Designing a nanobody against a putative Se/S carrier protein-like domain

The target is a putative Se/S carrier protein-like domain-containing protein from Bacteroidota, or possibly one domain of it.

Target sequence: MSTYIFTFESIHHVLKAEKILLSHSISFEIIPTPQDLSTNCGMVIRFSEVDTGQIKKILKEAGLNFEVFKRQQ

Starting nanobody, numbered sequentially along the chain: QVQLVESGGGVVQAGGSLRLSCAASGSIFKIFAMAWYRQAPGNVRRLVAAINTNTNKPNYEDSVRGRFTISRDNAENTVSLQMNSLKPEDTAIYYCNVYSEGRVSGRYGSSWGQGTQVTVSS

Predicted starting complex, target first:
């Protein structure tokens, strides 16, 4: 199972991203930042078994900056 | 499975202060983020303040920065919002929002309170 972690600059940006994902009916999960990642905001967005290309495009068009980490293949 | 109870709302004159409180209960293993939102009449619900429970670092909407303080009670699953120098534009229903991992489900989710009215008069 492949999962993808999107990290953001702040909790504010995570919550903004959440609103956008809901408006596009995209499945996601808000989780605490995994211990092996160093973020200052303490929470991240996780996606499972998805094409992240569309998600990246939607979030970039909304003006959000993020990094993507792939986990568990 | 998580219940939130907001309190501390009311009517206050401009320049005054109020302290909102939100107590979380139910099947909670860990809370990892807590936030306050507000909704003014005829508007959408907007983020006011949020806090990361690991770092206790707060984040604020620009219009409330320096006037509002979000804080967490270490011994309780409680988040508070201290609101100073209140303005009529702060009039809204204030909602507590909590991100948690459930003890029974082992799943992550968010929960909302029922809201508490804050009215700031001139």
């Amino acid at each position: 199972m492949s999962t993808y972690i999107f990290t953001f600059e702040s909790i504010h940006h995570v919550l903004k991203a959440e609103k956008i994902l809901l408006s596009h009916s995209i499945s996601f999960e808000i989780i605490p930042t995994p211990q092996d990642l160093s973020t200052n905001c303490g929470m991240v967005i996780r996606f499972s078994e998805v094409d992240t290309g569309q998600i990246k495009k939607i979030l970039k068009e909304a003006g959000l900056n993020f990094e993507v980490f792939k986990r568990q293949q | 499975q998580v219940q939130l109870v907001e309190s501390g709302g009311g009517v206050v004159q401009a320049g005054g202060s109020l302290r909102l409180s939100c107590a979380a209960s139910g099947s909670i293993f860990k809370i990892f983020a807590m936030a306050w939102y507000r909704q003014a009449p005829g508007n959408v619900r907007r983020l006011v303040a949020a806090i990361n429970t690991n770092t206790n670092k707060p984040n604020y909407e620009d219009s409330v920065r320096g006037r509002f303080t979000i804080s967490r009670d270490n011994a309780e699953n409680t988040v508070s919002l201290q609101m100073n120098s209140l303005k009529p534009e702060d009039t809204a229903i204030y909602y507590c929002n909590v991100y948690s991992e459930g003890r029974v489900s082992g799943r992550y989710g968010s929960s909302w309170g029922q809201g508490t009215q804050v009215t700031v008069s001139s």

All structures and binding outcomes here come from computation, not from experiment.

Q: What does Ser100Thr + Ser105Thr + Gly109Glu do to the starting nanobody?

A: It comes out behind in the prediction, with no reliable binding pose. None of these binder CDR3 positions makes steady contact with the target beforehand, so lost contacts do not explain the result. Branched threonines or the loss of a flexible glycine may change the loop's shape. The starting design remains the parent sequence, the best so far and the basis for the next round.

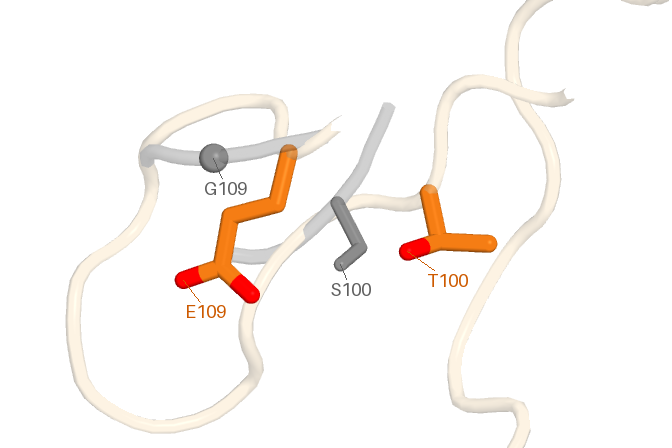
Gly109Glu and Ser100Thr, with old side chains in gray and new ones in orange; target residues, blue in these close-ups, are too distant to appear here. Dashes in these pictures mark polar contacts in a single prediction; the text goes by what most predictions agree on, which may be fewer bonds.

Q: How does Thr55Ile + Tyr99Val + Tyr108Leu fare?

A: The set is predicted to be strongly deleterious, and the pose becomes uncertain. In the parent, binder Tyr99 lies against target Leu15, Glu18, Ile30 and Met43 and hydrogen-bonds to Glu18, while binder Tyr108 covers target Glu29, Ile31 and Pro32. Smaller aliphatic side chains probably cannot replace both rings, and valine offers no side-chain hydrogen bond. Binder Thr55, in CDR2, only grazes target Asn40.

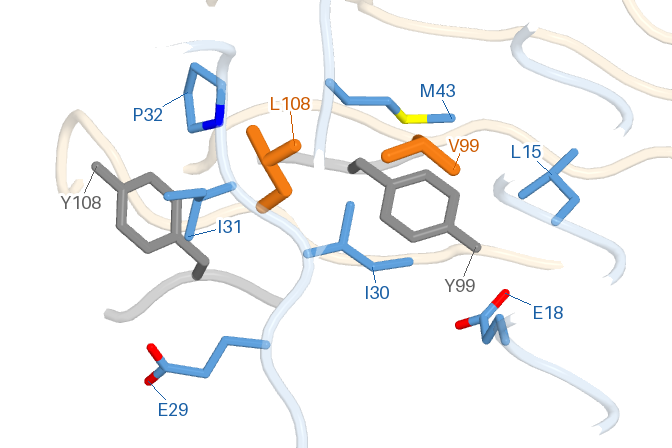
Tyr108Leu and Tyr99Val beside target Leu15, Glu18, the Glu29 to Pro32 stretch and Met43.

Q: What happens with Phe32Leu + Asn52Val + Tyr99Phe?

A: This variant falls far behind in the prediction and has no dependable pose. Binder Phe32, in CDR1, normally rests on a hydrophobic patch of target Ile30, Ile31, Pro32 and Met43, which leucine may cover less well. The other substitutions remove the groups that bond binder Asn52 to the target's Cys41 backbone and binder Tyr99 to target Glu18. Their effects cannot be separated.

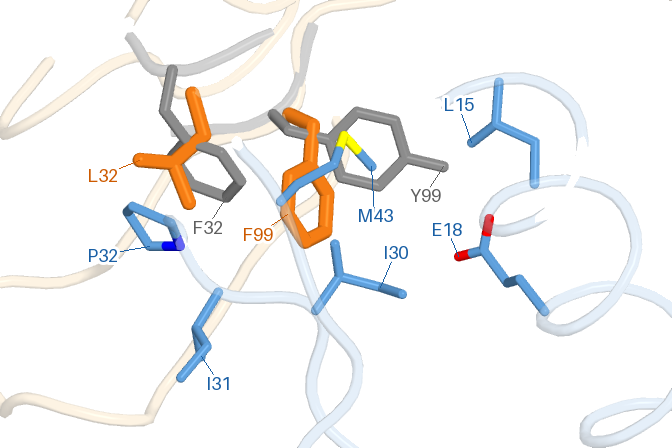
Tyr99Phe and Phe32Leu laid onto the parent's pose, near target Leu15, Glu18, Ile30, Pro32 and Met43.

Q: And Phe32Ile + Asn59Leu + Tyr99Arg?

A: The predicted effect is strongly deleterious, again without a trustworthy pose. Arginine could in principle pair with target Glu18, but it arrives as the binder loses the rings at both 32 and 99, which may leave the hydrophobic surface poorly covered. Binder Asn59, in CDR2, has only a marginal contact with target His12 to lose.

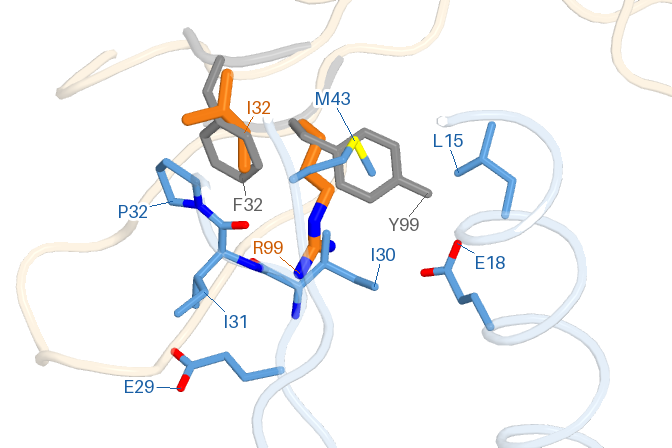
Tyr99Arg and Phe32Ile laid onto the parent's pose, near target Leu15, Glu18, Ile30, Pro32 and Met43.

Q: What is the effect of Phe32Tyr + Tyr108Leu?

A: The pair comes out far behind, with no settled pose predicted. Both binder positions originally contact the target strand around Ile31 and Pro32. Tyrosine keeps the ring at 32 but adds a hydroxyl that may be awkward to bury, while leucine removes the flat surface at 108. Either could be responsible, and the starting design is still the parent.

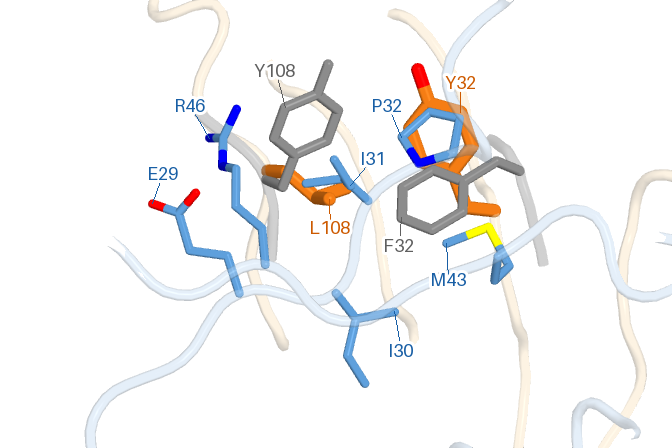
Tyr108Leu and Phe32Tyr with target Glu29 to Pro32, Met43 and Arg46.

Q: Where does Asn52Val + Asn59Tyr + Tyr108His land?

A: It comes out ahead in the prediction and becomes the parent sequence. Binder Val52 gives up the hydrogen bond to the target's Cys41 backbone, keeps contact with Gly42 and adds Ile11 and Met43. Binder Tyr59 settles against target Ile11 and His12. The pose shifts, leaving binder His108 without steady contact and bringing binder Glu101 against target Pro32.

Better hydrophobic coverage around target Ile11 is a plausible reason, though no substitution is isolated. Asn52Val also appears in round 3, so its presence in a losing set does not rule it out.

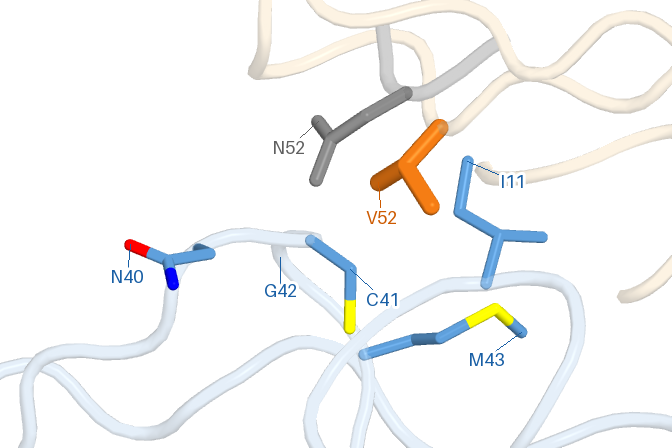
Asn52Val among target Ile11, Asn40, Cys41, Gly42 and Met43.

Q: What follows from Tyr59Asn + Gly109Glu?

A: The prediction puts it far behind the new parent and yields no reliable pose. Asparagine removes the binder ring that meets target Ile11 and His12. Binder Gly109 has no steady contact, but both variants with glutamate there lose their pose, hinting that the loop needs glycine's flexibility or tolerates the charge poorly.

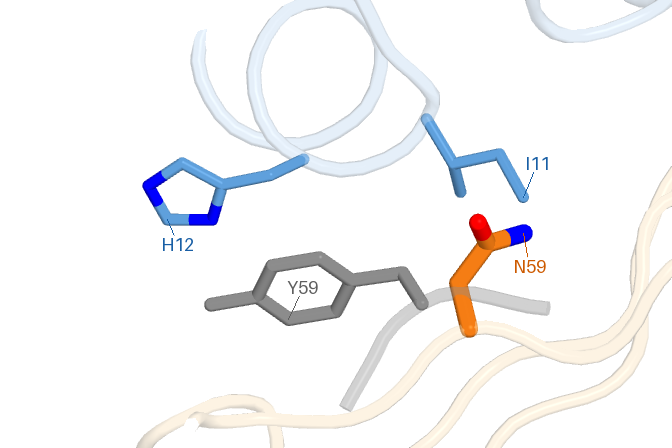
Tyr59Asn laid onto the parent's pose, beside target Ile11 and His12.

Q: How about Tyr59Asn + Tyr99Lys?

A: This pair is predicted to be deleterious and is not kept. Binder Asn59 still touches target Ile11 but loses His12. Binder Lys99 turns the hydrogen bond with target Glu18 into a salt bridge and retains Ile30, but gives up Leu15. The charge pairing apparently does not make up for the reduced packing along the target's helical residues.

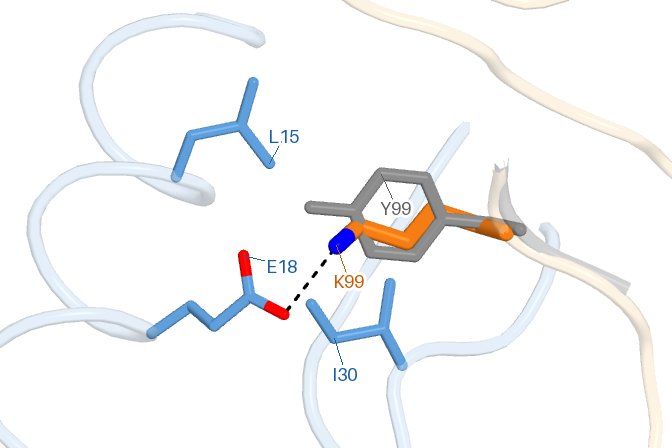
Tyr99Lys with target Leu15, Glu18 and Ile30.

Q: What does Ala33Phe + Tyr99Lys do?

A: It is predicted to be beneficial, and both substitutions enter the parent sequence. Binder Lys99 again pairs with target Glu18 and leaves Leu15. This time binder Phe33, in CDR1, reaches target Leu15 as well as the Met43 that alanine already touched. Binder Asn54 also gains a hydrogen bond to the target's Gly42 backbone.

The substitutions look complementary, with lysine supplying charge and phenylalanine covering the vacated hydrophobic surface. That is an inference, since this variant also keeps the binder Tyr59 that round 8 lacks.

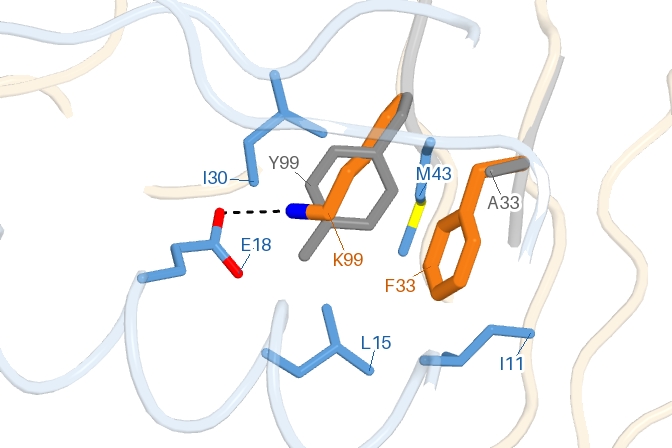
Tyr99Lys and Ala33Phe with target Ile11, Leu15, Glu18, Ile30 and Met43.

Q: How does Phe32Arg + Tyr59Ser + Ser105Phe compare?

A: A strongly deleterious effect is predicted, and the pose is no longer dependable. Arginine brings a charge to the binder position facing the target's hydrophobic Ile30 to Pro32 stretch, and serine removes the ring beside target Ile11 and His12. Both are plausible costs. In the parent, binder Ser105 touches target Phe28 and shares a backbone hydrogen bond with it.

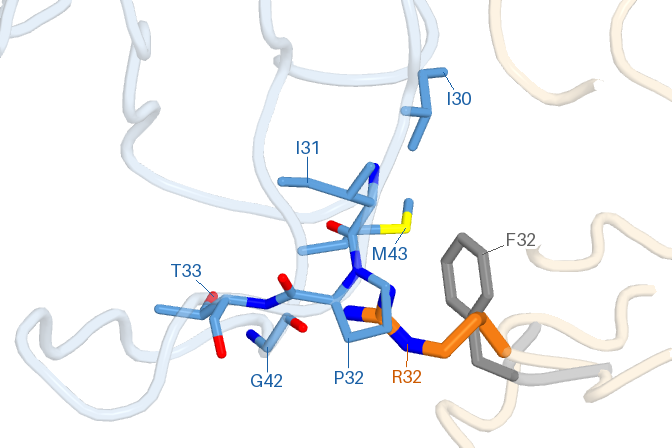
Phe32Arg laid onto the parent's pose, near target Ile30 to Thr33, Gly42 and Met43.

Q: What comes of Tyr59Arg + Arg103Met + Ser105Phe?

A: The set is predicted to be about neutral, so the parent stays. Binder Arg59 keeps target Ile11, loses His12 and hydrogen-bonds to the Asn40 backbone. Binder Phe105 preserves the backbone bond to target Phe28, which needs no particular side chain, and adds contact with Ile30. Binder Met103, like the arginine before it, only brushes the target. Since Phe105 is tolerated here, the other substitutions are likelier causes of the setback in round 10.

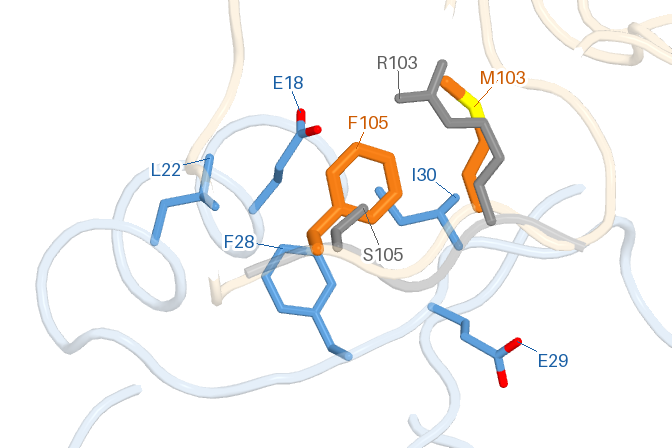
Ser105Phe and Arg103Met with target Glu18, Leu22, Phe28, Glu29 and Ile30.

Q: What is the result of Phe33Met + Val52Phe + Gly106Met?

A: It comes out behind in the prediction. Binder Met33 holds target Met43 but loses Leu15. Binder Phe52 touches target Ile11, Gly42 and Met43, where this parent's valine touches only Gly42. However, the pose shifts: binder Leu47 gains target Ile11 and binder Asn54 leaves Gly42. Binder position 106 stays peripheral. Extra bulk at 52 may displace the binder, and Met33 appears to cover less than the ring does.

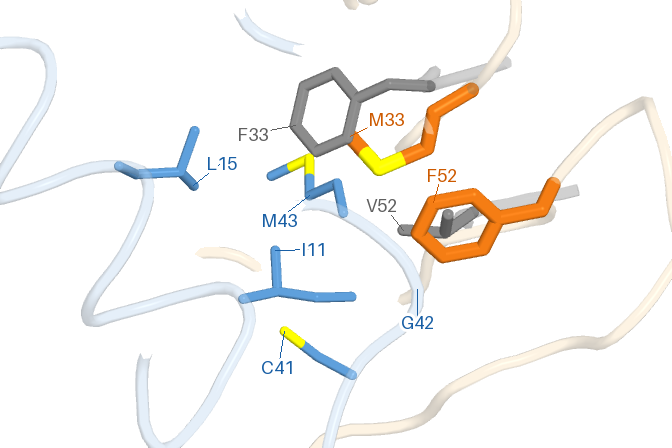
Val52Phe and Phe33Met with target Ile11, Leu15, Cys41, Gly42 and Met43.

Q: What does Gly102Asn do on its own?

A: It is predicted to be beneficial and joins the parent sequence. Neither residue at this binder CDR3 position makes steady target contact, so the effect appears indirect. Binder His108 now lies against target Glu29 and Ile31 and makes a backbone hydrogen bond to Glu29. Meanwhile binder Phe32 loses target Met43, and binder Glu101 loses target Pro32. Replacing a flexible glycine may favor a loop shape that fits the target strand better.

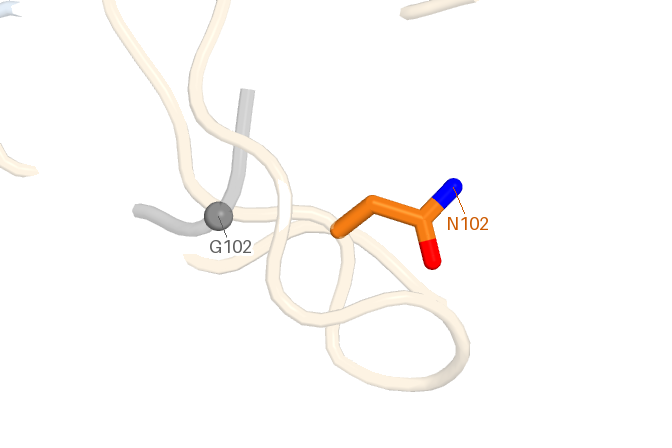
Gly102Asn, with the old binder laid onto the new pose and no target residue near enough to draw.

Q: How does Val52Asp + Lys99Tyr + Ser110Asp turn out?

A: It drops far behind in the prediction, with no credible pose. Aspartate puts a charge where binder Val52 meets target Ile11, Gly42 and Met43. Tyrosine removes the salt bridge to target Glu18, and binder Asp110 may repel that same glutamate, which Ser110 skims. Tyr99 is compatible with earlier parents, so tyrosine itself need not be the problem.

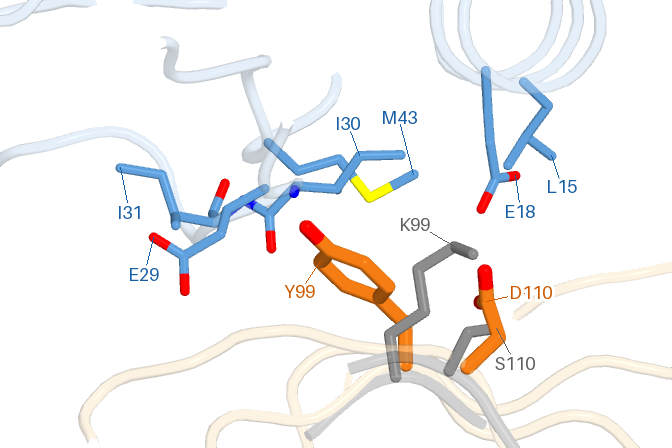
Lys99Tyr and Ser110Asp laid onto the parent's pose, near target Leu15, Glu18, Ile30 and Met43.

Q: What happens with Asn54Ala alone?

A: The substitution is predicted to be essentially neutral and is not carried forward. Binder Asn54 touches target Gly42 and hydrogen-bonds to its backbone, whereas alanine makes no steady contact. The bond therefore seems to add little, perhaps because water can satisfy the same groups.

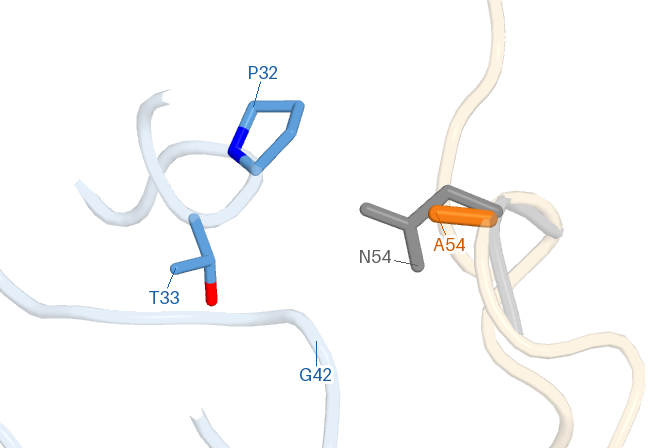
Asn54Ala beside target Pro32, Thr33 and Gly42.

Q: And Asn54Leu + Gly106Asp?

A: The pair comes out behind in the prediction. Binder Leu54 touches target Thr33 and Gly42 without the hydrogen bond, and binder Asp106 has no steady contact. Binder His108 loses target Glu29 and Ile31, while binder Phe32, Thr55 and Glu101 gain target Met43, Cys41 and Pro32, respectively. This largely reverses the rearrangement of round 13. Because the Asn54 bond appears dispensable, a disturbed CDR3 is the likelier explanation, though either substitution could cause it.

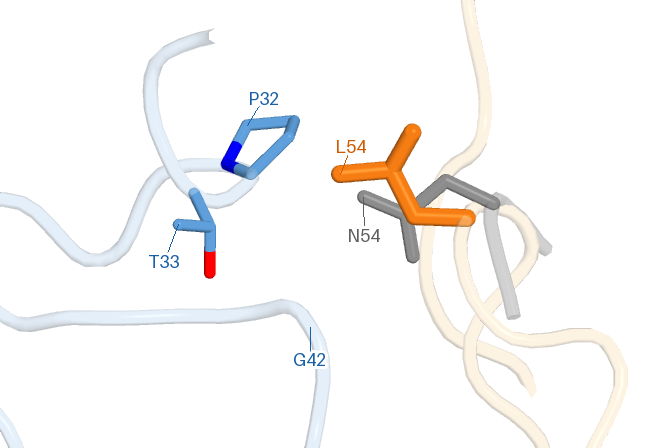
Asn54Leu beside target Pro32, Thr33 and Gly42.

Q: What does Phe33Ile + Tyr59Asn + Lys99Phe do?

A: It is predicted to be strongly deleterious, leaving the pose unresolved. The binder loses the Phe33 ring over target Leu15 and Met43, the Tyr59 ring against target His12, and the Lys99 charge that pairs with target Glu18. Their shares of the loss cannot be told apart.

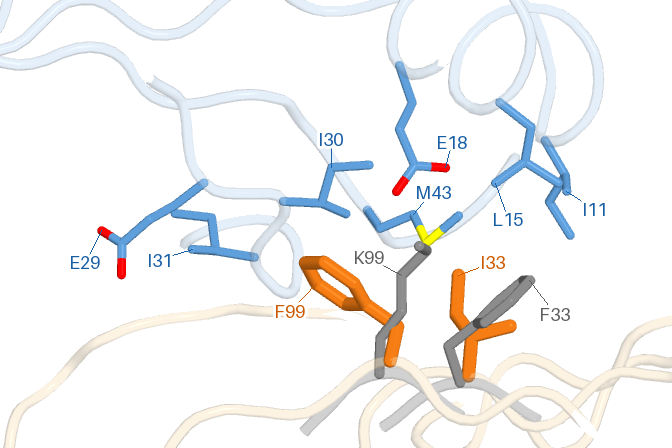
Lys99Phe and Phe33Ile laid onto the parent's pose, near target Ile11, Leu15, Glu18, Ile30 and Met43.

The best design overall is the parent sequence from round 13, carrying Ala33Phe + Asn52Val + Asn59Tyr + Tyr99Lys + Gly102Asn + Tyr108His. It comes out far ahead of the start in the prediction, with a confidently modelled interface.

Final sequence: QVQLVESGGGVVQAGGSLRLSCAASGSIFKIFFMAWYRQAPGNVRRLVAAIVTNTNKPYYEDSVRGRFTISRDNAENTVSLQMNSLKPEDTAIYYCNVKSENRVSGRHGSSWGQGTQVTVSS

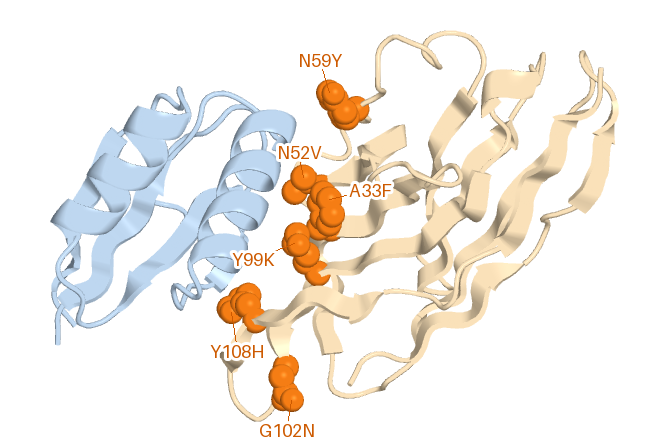
The final complex, with the target in pale blue, the binder in pale orange and side chains that differ from the start as orange spheres.

Q: What does this target want from a binder?

A: The predictions favor hydrophobic coverage with a well-placed positive charge. Binder Phe32 covers target Ile30, Ile31 and Pro32, and binder Phe33 covers target Leu15 and Met43, with framework Leu47 also on Leu15. A compact nonpolar valine at binder 52 fits against target Ile11, Gly42 and Met43. Binder 59 suits a large side chain: tyrosine against target His12, or possibly arginine. Binder 99 does best as a lysine paired with target Glu18, with Phe33 alongside.

In CDR3, the predictions favor Asn102, which appears to help binder His108 lie along target Glu29 and Ile31. Binder 54 tolerates alanine, and 103 and 105 seem permissive.

They argue against replacing either phenylalanine, shrinking Tyr59, leaving position 99 without a polar partner for target Glu18, or putting acidic residues at binder 52, 106, 109 or 110. These cautions all come from combined substitutions, so each is less certain than the results for Gly102Asn and Asn54Ala alone.